# Substitutions in an antibody Fv directed at acylphosphatase

The target is acylphosphatase from Anaerotruncus.

Target sequence: MQKIRWYVLVSGRVQDVGFRFFSRCLALLGGLTGWVRNRPDGRVELEIQGPQDRVNTFLRRMKKGTRRVQVETVETEPRETLPNEKHFIVRYDDI

Starting Fv, numbered sequentially along its heavy (H:) and light (L:) chains: VH: EVQLVESGGGLVQPGGSLRLSCAASGFTFKLFDMHWVRQAPGKGLEWVSAIQQADGKTYYADSVKGRFTISRDNSKNTLYLQMNSLRAEDTAVYYCARFPFFGVIRGDNGDVWGQGTLVTVSS VL: DIQMTQSPSSLSASVGDRVTITCQASQDIDGELNWYQQKPGKAPKLLIYDAKHLQTGVPSRFSGSGSGTDFTFTISSLQPEDIATYYCQQNYDSLVTFGQGTKVEIK

Modelled complex:
């Protein structure tokens, strides 16, 4: 089954509200790989990879948020897939 | 410059066949789902078909299922629509399109449409 | 298939009027609804994505609202260049569908 990959940039009430752990849970449920990290400007960025229908489900659920996580805007860019990526990693280093 | 250009439209008799092409440029074509949308003269937009980027899974409106085939050649950045068993009600301008996907794609309008190519099915 | 019922089918209004167009989905589509403008002889152009977000370069007089099944598109002060047909589109399902369109004219 072919995989897709997206870079995703999320704004709203998304830092310090559990978004990165929410994203990791969604990725595990979908068997997806990638990474998520906070940006200095208050947004959260991530890359997500996997089967297209599962990635789409991840993005839909991510955009819906939780009681604490409120997603306002989503920007996306397609990426080439990474072979042999096995995990979804929460990153704590800001660039 | 992000661009889609359709070609292959024309006059065809009922029961005939026609193949439309859509040349893509200015974006990484293979990374996007692609769509065909048609518009009969004086009528609204009707979605026709889609093809996914990943496994090339295809979807069709009921009105064309079994008669039309969408395909893509990522090496040529080209989308196709093979139209068989054409009927008078297939007369329309056919657009190829890329729709927005979960937000805004950076560096463009989020959607891309061609100028359209006219297909006329008439005796 | 998710059916999109758009109303009205046409309207005529004066410059400066507030114009409202509605779109109803046959099932819950969350906020995955887009609004397009199409001028005569041109391809459609995205104005609003995800029910409420303005596409880059779109004037602020255009707005959208709603979620679930009921959606509204508003032009707060109609301008002469806004003469067009407007379509809603759901992209929630792989089988994309458009509303029937609303033709907007100036009196």
């Amino acid at each position: 089954m072919q995989k897709i990959r997206w870079y995703v940039l999320v704004s709203g009430r998304v830092q310090d509200v559990g978004f990165r752990f929410f994203s990791r849970c969604l990725a595990l449920l979908g068997g997806l790989t990638g990474w998520v990290r906070n940006r200095p400007d208050g947004r959260v960025e991530l890359e997500i990879q996997g089967p297209q229908d599962r990635v789409n489900t991840f993005l839909r659920r991510m955009k819906k948020g939780t009681r604490r996580v409120q997603v306002e805007t989503v920007e996306t860019e397609p990426r080439e897939t990474l072979p042999n990526e096995k995990h979804f990693i929460v990153r704590y280093d800001d660039i | 410059e992000v661009q889609l250009v359709e070609s292959g439209g024309g006059l065809v008799q009922p029961g005939g066949s026609l193949r439309l092409s859509c040349a893509a440029s200015g974006f990484t074509f293979k990374l996007f789902d692609m769509h065909w949308v048609r518009q009969a003269p004086g009528k609204g937009l009707e979605w026709v078909s889609a093809i996914q980027q990943a496994d090339g899974k295809t979807y069709y409106a009921d009105s064309v299922k079994g008669r039309f085939t969408i395909s893509r050649d990522n090496s040529k950045n080209t989308l196709y629509l093979q139209m068989n068993s054409l009927r008078a009600e297939d007369t329309a301008v056919y657009y190829c399109a890329r729709f927005p996907f979960f937000g805004v794609i950076r560096g463009d309008n989020g959607d891309v449409w061609g100028q359209g190519t006219l297909v006329t099915v008439s005796s | 298939d998710i059916q999109m019922t758009q109303s009205p089918s046409s309207l005529s209004a004066s410059v400066g009027d507030r114009v409202t167009i509605t779109c109803q989905a046959s099932q819950d589509i969350d906020g995955e609804l887009n609004w397009y403008q199409q001028k005569p002889g041109k391809a459609p152009k995205l104005l609003i994505y995800d029910a409420k977000h303005l596409q880059t370069g779109v004037p602020s007089r255009f707005s959208g609202s709603g979620s679930g099944t009921d959606f509204t598109f508003t032009i707060s002060s109609l301008q002469p260049e806004d003469i067009a047909t407007y379509y809603c589109q759901q992209n929630y399902d792989s089988l994309v569908t458009f509303g029937q369109g609303t033709k907007v004219e100036i009196k």

All structures and binding outcomes here are computed predictions, not measurements.

## Trial 1: H:Q52N, H:A54Y and L:E32D

Together, H:Q52N, H:A54Y and L:E32D are predicted to weaken binding greatly. In the starting design, H:Gln52 rests against target Gln52, H:Ala54 touches target Gln2, and L:Glu32 forms a salt bridge with target Arg60. Two side chains shorten and one grows, which may spoil the fit, but the variant cannot be placed reliably on the target.

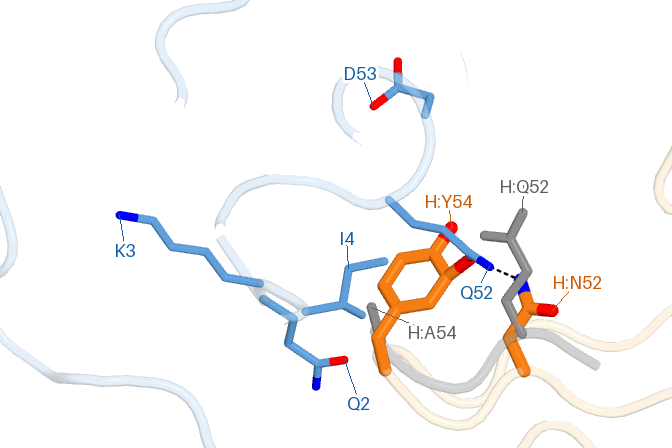
H:A54Y and H:Q52N, with old side chains gray, new ones orange, and target residues, including Gln2 and Gln52, blue. These views use one predicted model apiece and draw its polar contacts as dashes; only those that persist from model to model count as bonds in the text.

## Trial 2: H:L31R, H:F32K and H:F101L

Combining H:L31R, H:F32K and H:F101L is predicted to be very harmful. Originally, H:Leu31 and H:Phe32 cover target Pro78, while H:Phe101 lies against target Trp6, Asn56 and Leu59. Charged side chains may be poor partners for proline's nonpolar ring, although the new complex is too uncertain to confirm this.

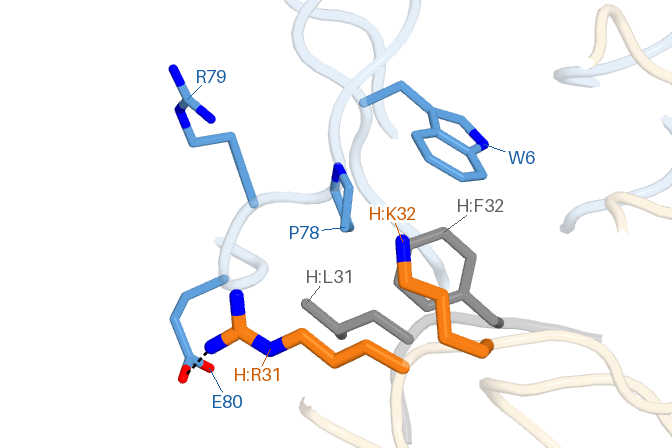
H:L31R and H:F32K with target Trp6, Pro78, Arg79 and Glu80.

## Trial 3: H:A54T, H:F101I and L:E32D

Predicted binding falls sharply with H:A54T, H:F101I and L:E32D. These put branched side chains at positions that faced target Gln2 and Trp6, and again shorten the acid paired with target Arg60. No dependable binding arrangement emerges. L:E32D recurs from trial 1, but is never tested alone.

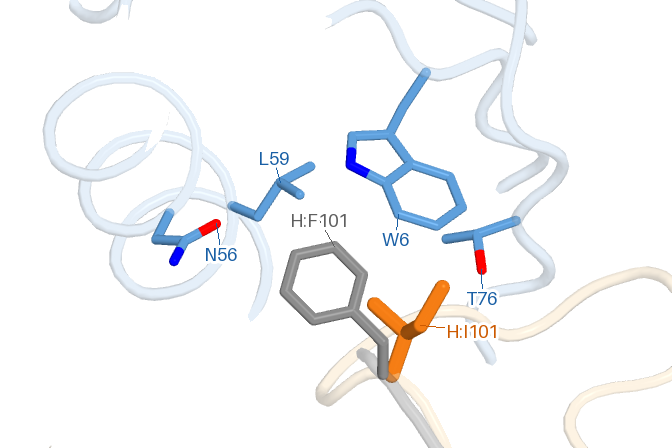
H:F101I, laid onto the earlier design's pose, with target Trp6, Asn56, Leu59 and Thr76.

## Trial 4: L:D50R

L:D50R alone is predicted to weaken binding severely. L:Asp50, in CDR-L2, forms a salt bridge with target Lys63. The arginine's contacts are uncertain, but reversing the charge plausibly turns attraction into repulsion. The starting design remains the running best.

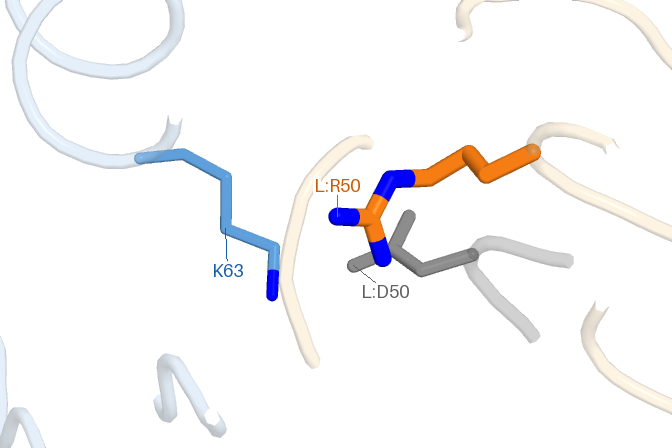
L:D50R with target Lys63.

## Trial 5: H:P100L

H:P100L is predicted to be helpful and enters the running best. Neither residue at this CDR-H3 position touches the target consistently, so direct contacts do not explain the gain. Proline restricts the backbone, and removing it may let the loop settle differently. Elsewhere, L:Glu32 switches its salt bridge from target Arg60 to Lys63.

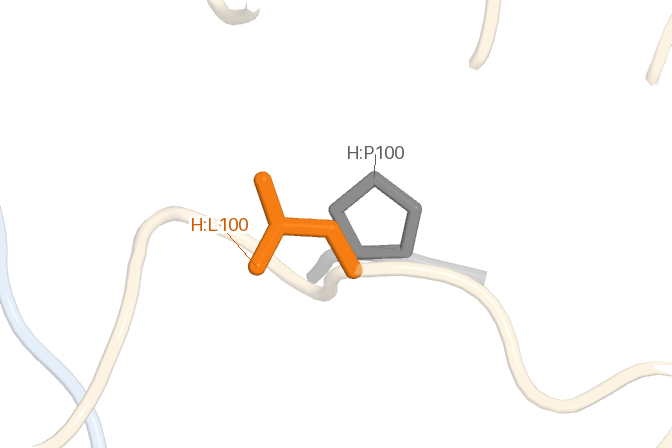
H:P100L, with no target residue near enough to draw.

## Trial 6: H:D33E, H:D55Y and H:F101W

The set H:D33E, H:D55Y and H:F101W is predicted to be harmful. H:Glu33 preserves a hydrogen bond to target Gln52, but H:Tyr55 loses the aspartate's bond to the backbone of target Gln2. The bulkier H:Trp101 still meets target Trp6 and Asn56, while giving up Leu59 and a backbone hydrogen bond to Thr76. Any of these losses could contribute.

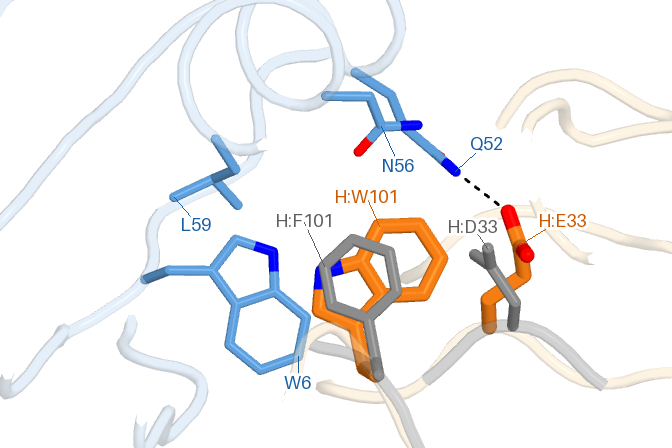
H:F101W and H:D33E with target Trp6, Gln52, Asn56 and Leu59.

## Trial 7: H:D55F

By itself, H:D55F is predicted to weaken binding. Phenylalanine cannot reproduce this CDR-H2 aspartate's hydrogen bond to target Gln2 and only grazes that residue. Neighbouring H:Ala54 also loses a backbone hydrogen bond to target Gln52. Taken with trial 6, this suggests that a small hydrogen-bond acceptor suits the position better than an aromatic ring.

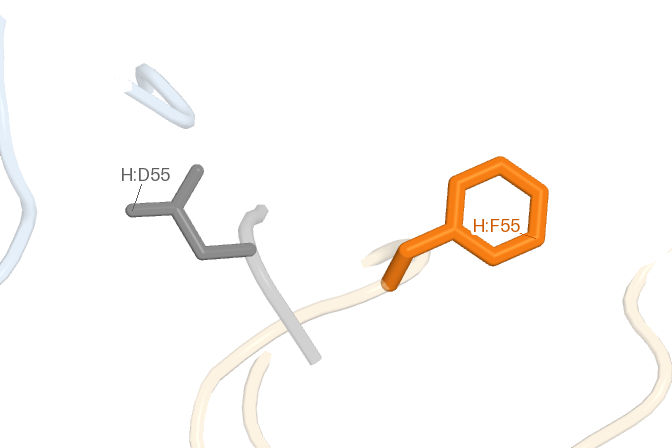
H:D55F, with the old binder laid onto the new pose and no target residue near enough to draw.

## Trial 8: H:F101L and H:I105V

H:F101L with H:I105V is predicted to be harmless, and the running best stands. H:Leu101 retains only a faint contact with target Asn56, while H:Val105 brushes target Thr76 much as isoleucine does. Phenylalanine's broad packing thus seems dispensable here, which casts suspicion on the charged substitutions in trial 2.

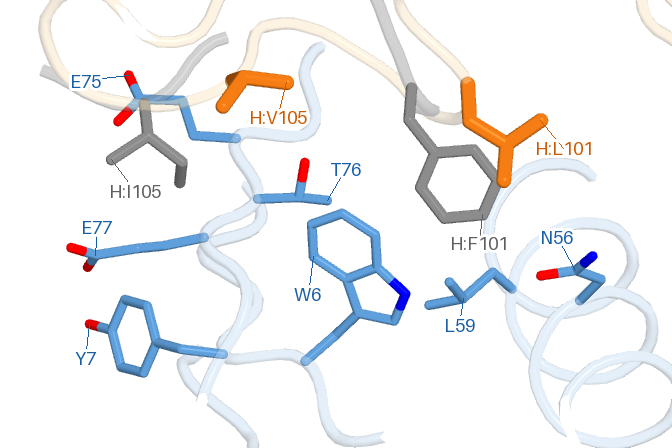
H:F101L and H:I105V with target residues including Trp6, Asn56 and Thr76.

## Trial 9: H:F101Q

Predicted binding hardly changes with H:F101Q, which is not kept. Glutamine maintains the contact with target Trp6 and the backbone hydrogen bond to Thr76, but leaves Asn56 and Leu59. H:Phe102 also loses contact with target Arg60. Even a polar side chain can apparently stand in for H:Phe101.

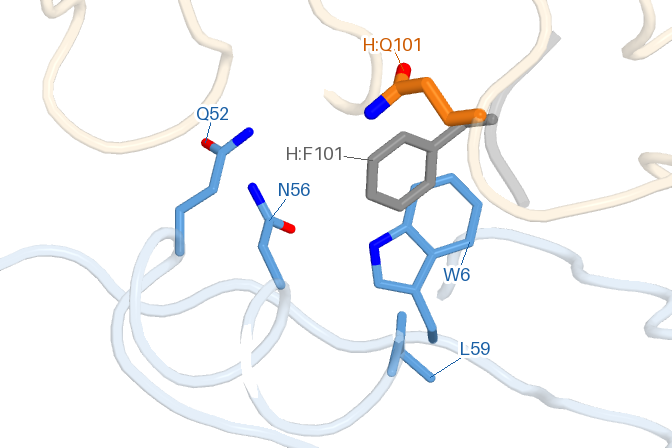
H:F101Q with target Trp6, Gln52, Asn56 and Leu59.

## Trial 10: H:I105N

H:I105N is predicted to be neutral and is not carried forward. Asparagine turns a glancing contact with target Thr76 into a hydrogen bond, and H:Phe101 now packs against that threonine. A new hydrogen bond may gain little when its partners must first give up bonds to water.

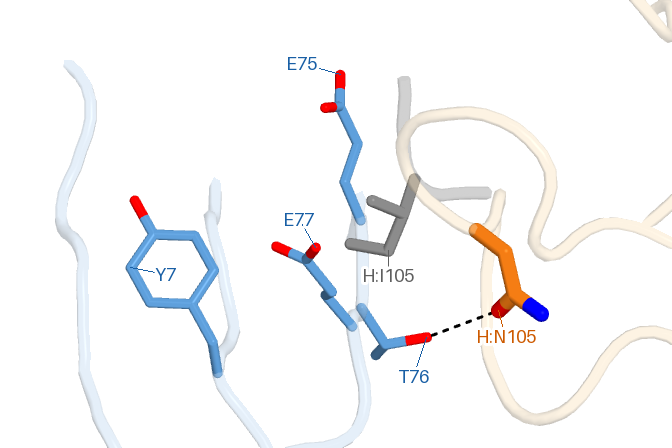
H:I105N with target Tyr7, Glu75, Thr76 and Glu77.

## Trial 11: H:F101M and L:Y92W

Pairing H:F101M with L:Y92W is predicted to be harmless, leaving the running best unchanged. H:Met101 only skims target Asn56 and Thr76. In CDR-L3, L:Trp92 keeps tyrosine's packing and backbone hydrogen bond with target Arg60, suggesting that either ring can serve.

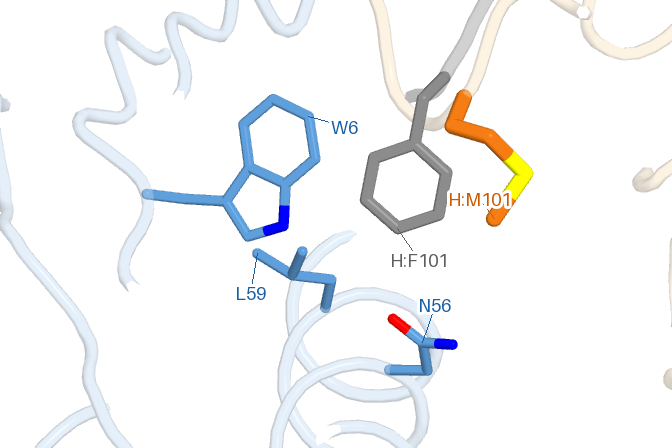
H:F101M with target Trp6, Asn56 and Leu59.

## Trial 12: H:V104K, H:I105L and H:R106L

H:V104K, H:I105L and H:R106L together are predicted to strengthen binding, and all join the running best. Just before these substitutions, this stretch of CDR-H3 touches the target loosely at most.

Now H:Lys104 lies against target Glu75 and makes backbone-to-backbone hydrogen bonds with Val74 and Thr76, as valine does in the starting design. H:Leu105 meets target Trp6. H:Leu106 packs against target Tyr7, Glu75 and Glu77 and pairs with the backbone of Thr76. The loop appears to run along the target strand like an added strand of a sheet, though this trial cannot divide the credit.

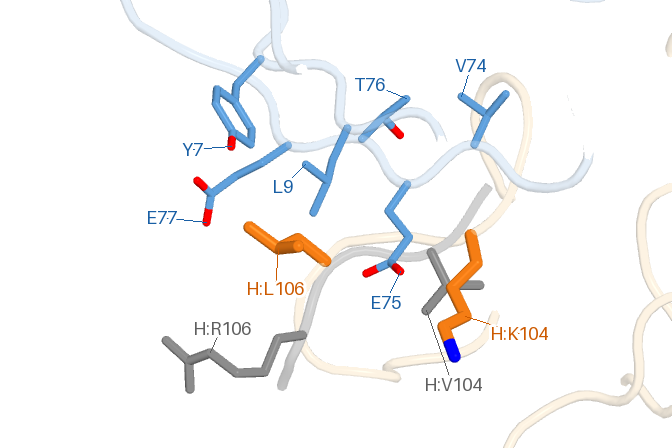
H:R106L and H:V104K with target residues including Tyr7, Val74, Glu75 and Thr76.

## Trial 13: H:Q52R and H:Q53P

The CDR-H2 pair H:Q52R and H:Q53P is predicted to be helpful, and both are carried forward. H:Arg52 keeps the packing against target Gln52 and adds a salt bridge to target Asp53. H:Pro53 touches target Ile4 more lightly than glutamine does. The new charge pair is a plausible cause, but neither substitution is tested alone.

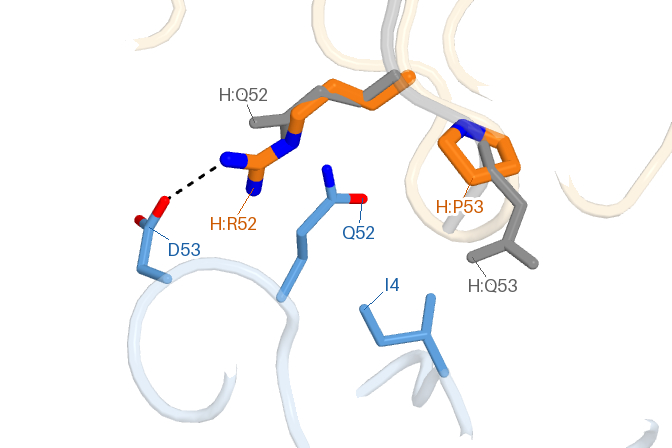
H:Q52R and H:Q53P with target Ile4, Gln52 and Asp53.

## Trial 14: H:R52G and H:L105V

A large loss of binding is predicted for H:R52G with H:L105V. Glycine gives up arginine's contacts with target Gln52 and Asp53, and the shorter valine no longer reaches target Trp6. A salt bridge between L:Lys52 and target Glu72 also disappears. Since H:Val105 is tolerated in trial 8, glycine is the likelier culprit, although CDR-H3 has changed in the meantime.

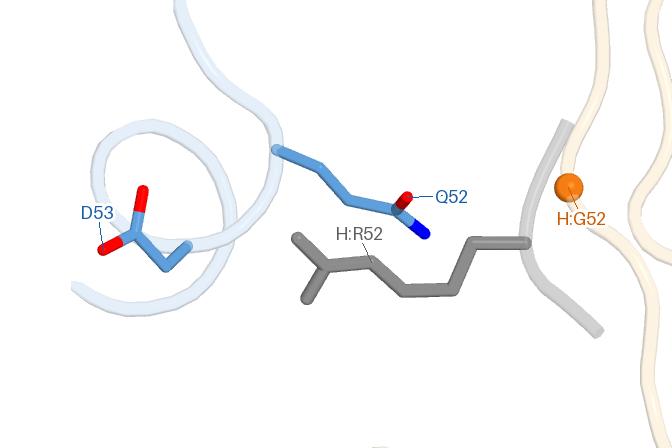
H:R52G with target Gln52 and Asp53.

## Trial 15: H:K104V

The reversion H:K104V is predicted to be very harmful. Valine keeps the backbone bonds to target Val74 and Thr76 but loses the packing on Glu75, while H:Phe102 trades target Asn56 for Val74. This isolates a contribution from the lysine side chain. Its length and positive charge probably suit the nearby glutamate, although no salt bridge is modelled.

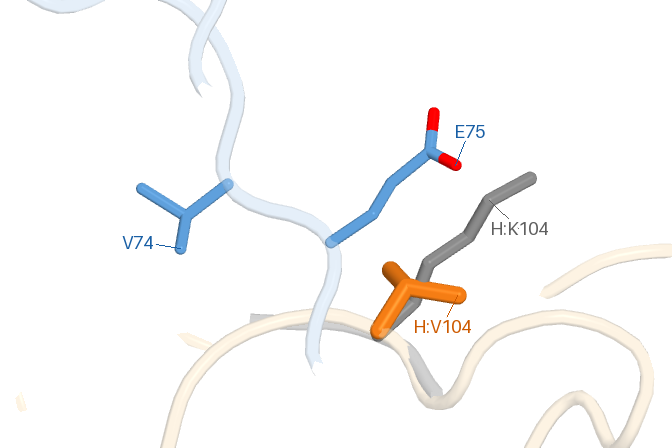
H:K104V with target Val74 and Glu75.

## Trial 16: H:D33Y and H:F102Y

H:D33Y with H:F102Y is predicted to weaken binding greatly. In the running best, H:Asp33 hydrogen-bonds to target Gln52, and H:Phe102 sits against Asn56, Leu59 and Arg60 on a target helix. The tyrosines may crowd the first site or bury a hydroxyl at the second, but the variant's placement is too uncertain to tell.

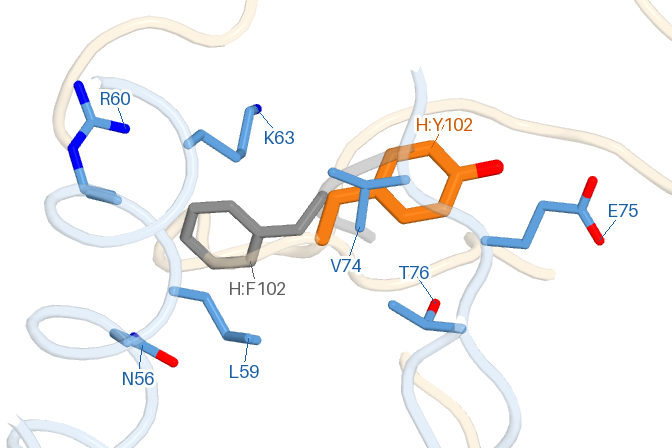
H:F102Y with target residues including Asn56, Leu59 and Arg60.

## The overall best design

The design from trial 13 is the overall best and is predicted to bind far more strongly than the start. It carries H:Q52R, H:Q53P, H:P100L, H:V104K, H:I105L and H:R106L.

Final sequence: VH: EVQLVESGGGLVQPGGSLRLSCAASGFTFKLFDMHWVRQAPGKGLEWVSAIRPADGKTYYADSVKGRFTISRDNSKNTLYLQMNSLRAEDTAVYYCARFLFFGKLLGDNGDVWGQGTLVTVSS VL: DIQMTQSPSSLSASVGDRVTITCQASQDIDGELNWYQQKPGKAPKLLIYDAKHLQTGVPSRFSGSGSGTDFTFTISSLQPEDIATYYCQQNYDSLVTFGQGTKVEIK

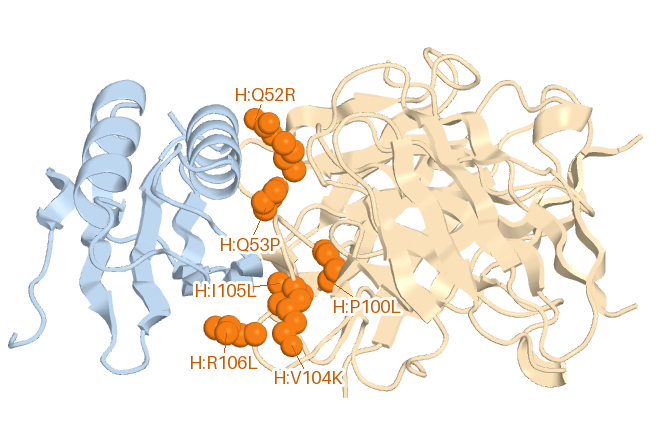
The whole final complex, with the target pale blue, the binder pale orange, and side chains that differ from the start as orange spheres.

## What this target wants from a binder

The predictions favor a CDR-H3 that pairs its backbone with target Val74 and Thr76. The long, positive H:Lys104 has the clearest support, alongside nonpolar H:Leu105 and H:Leu106 against target Trp6 and Tyr7. Leucine is preferred to proline at H:100, while H:101 tolerates leucine, glutamine or methionine.

Around this loop, the favored design matches charges: H:Arg52, H:Lys30 and L:Lys52 meet target Asp53, Glu80 and Glu72, respectively, and L:Asp30, L:Glu32 and L:Asp50 face target Lys63 and Lys64. It also keeps small acids at H:33 and H:55, and nonpolar side chains at H:31, H:32 and H:102, though most of these positions are not tested singly.

Single substitutions argue against arginine at L:50, phenylalanine at H:55 and valine at H:104. With less certainty, the predictions also discourage glycine at H:52, a shorter acid at L:32, and positive charges over target Pro78.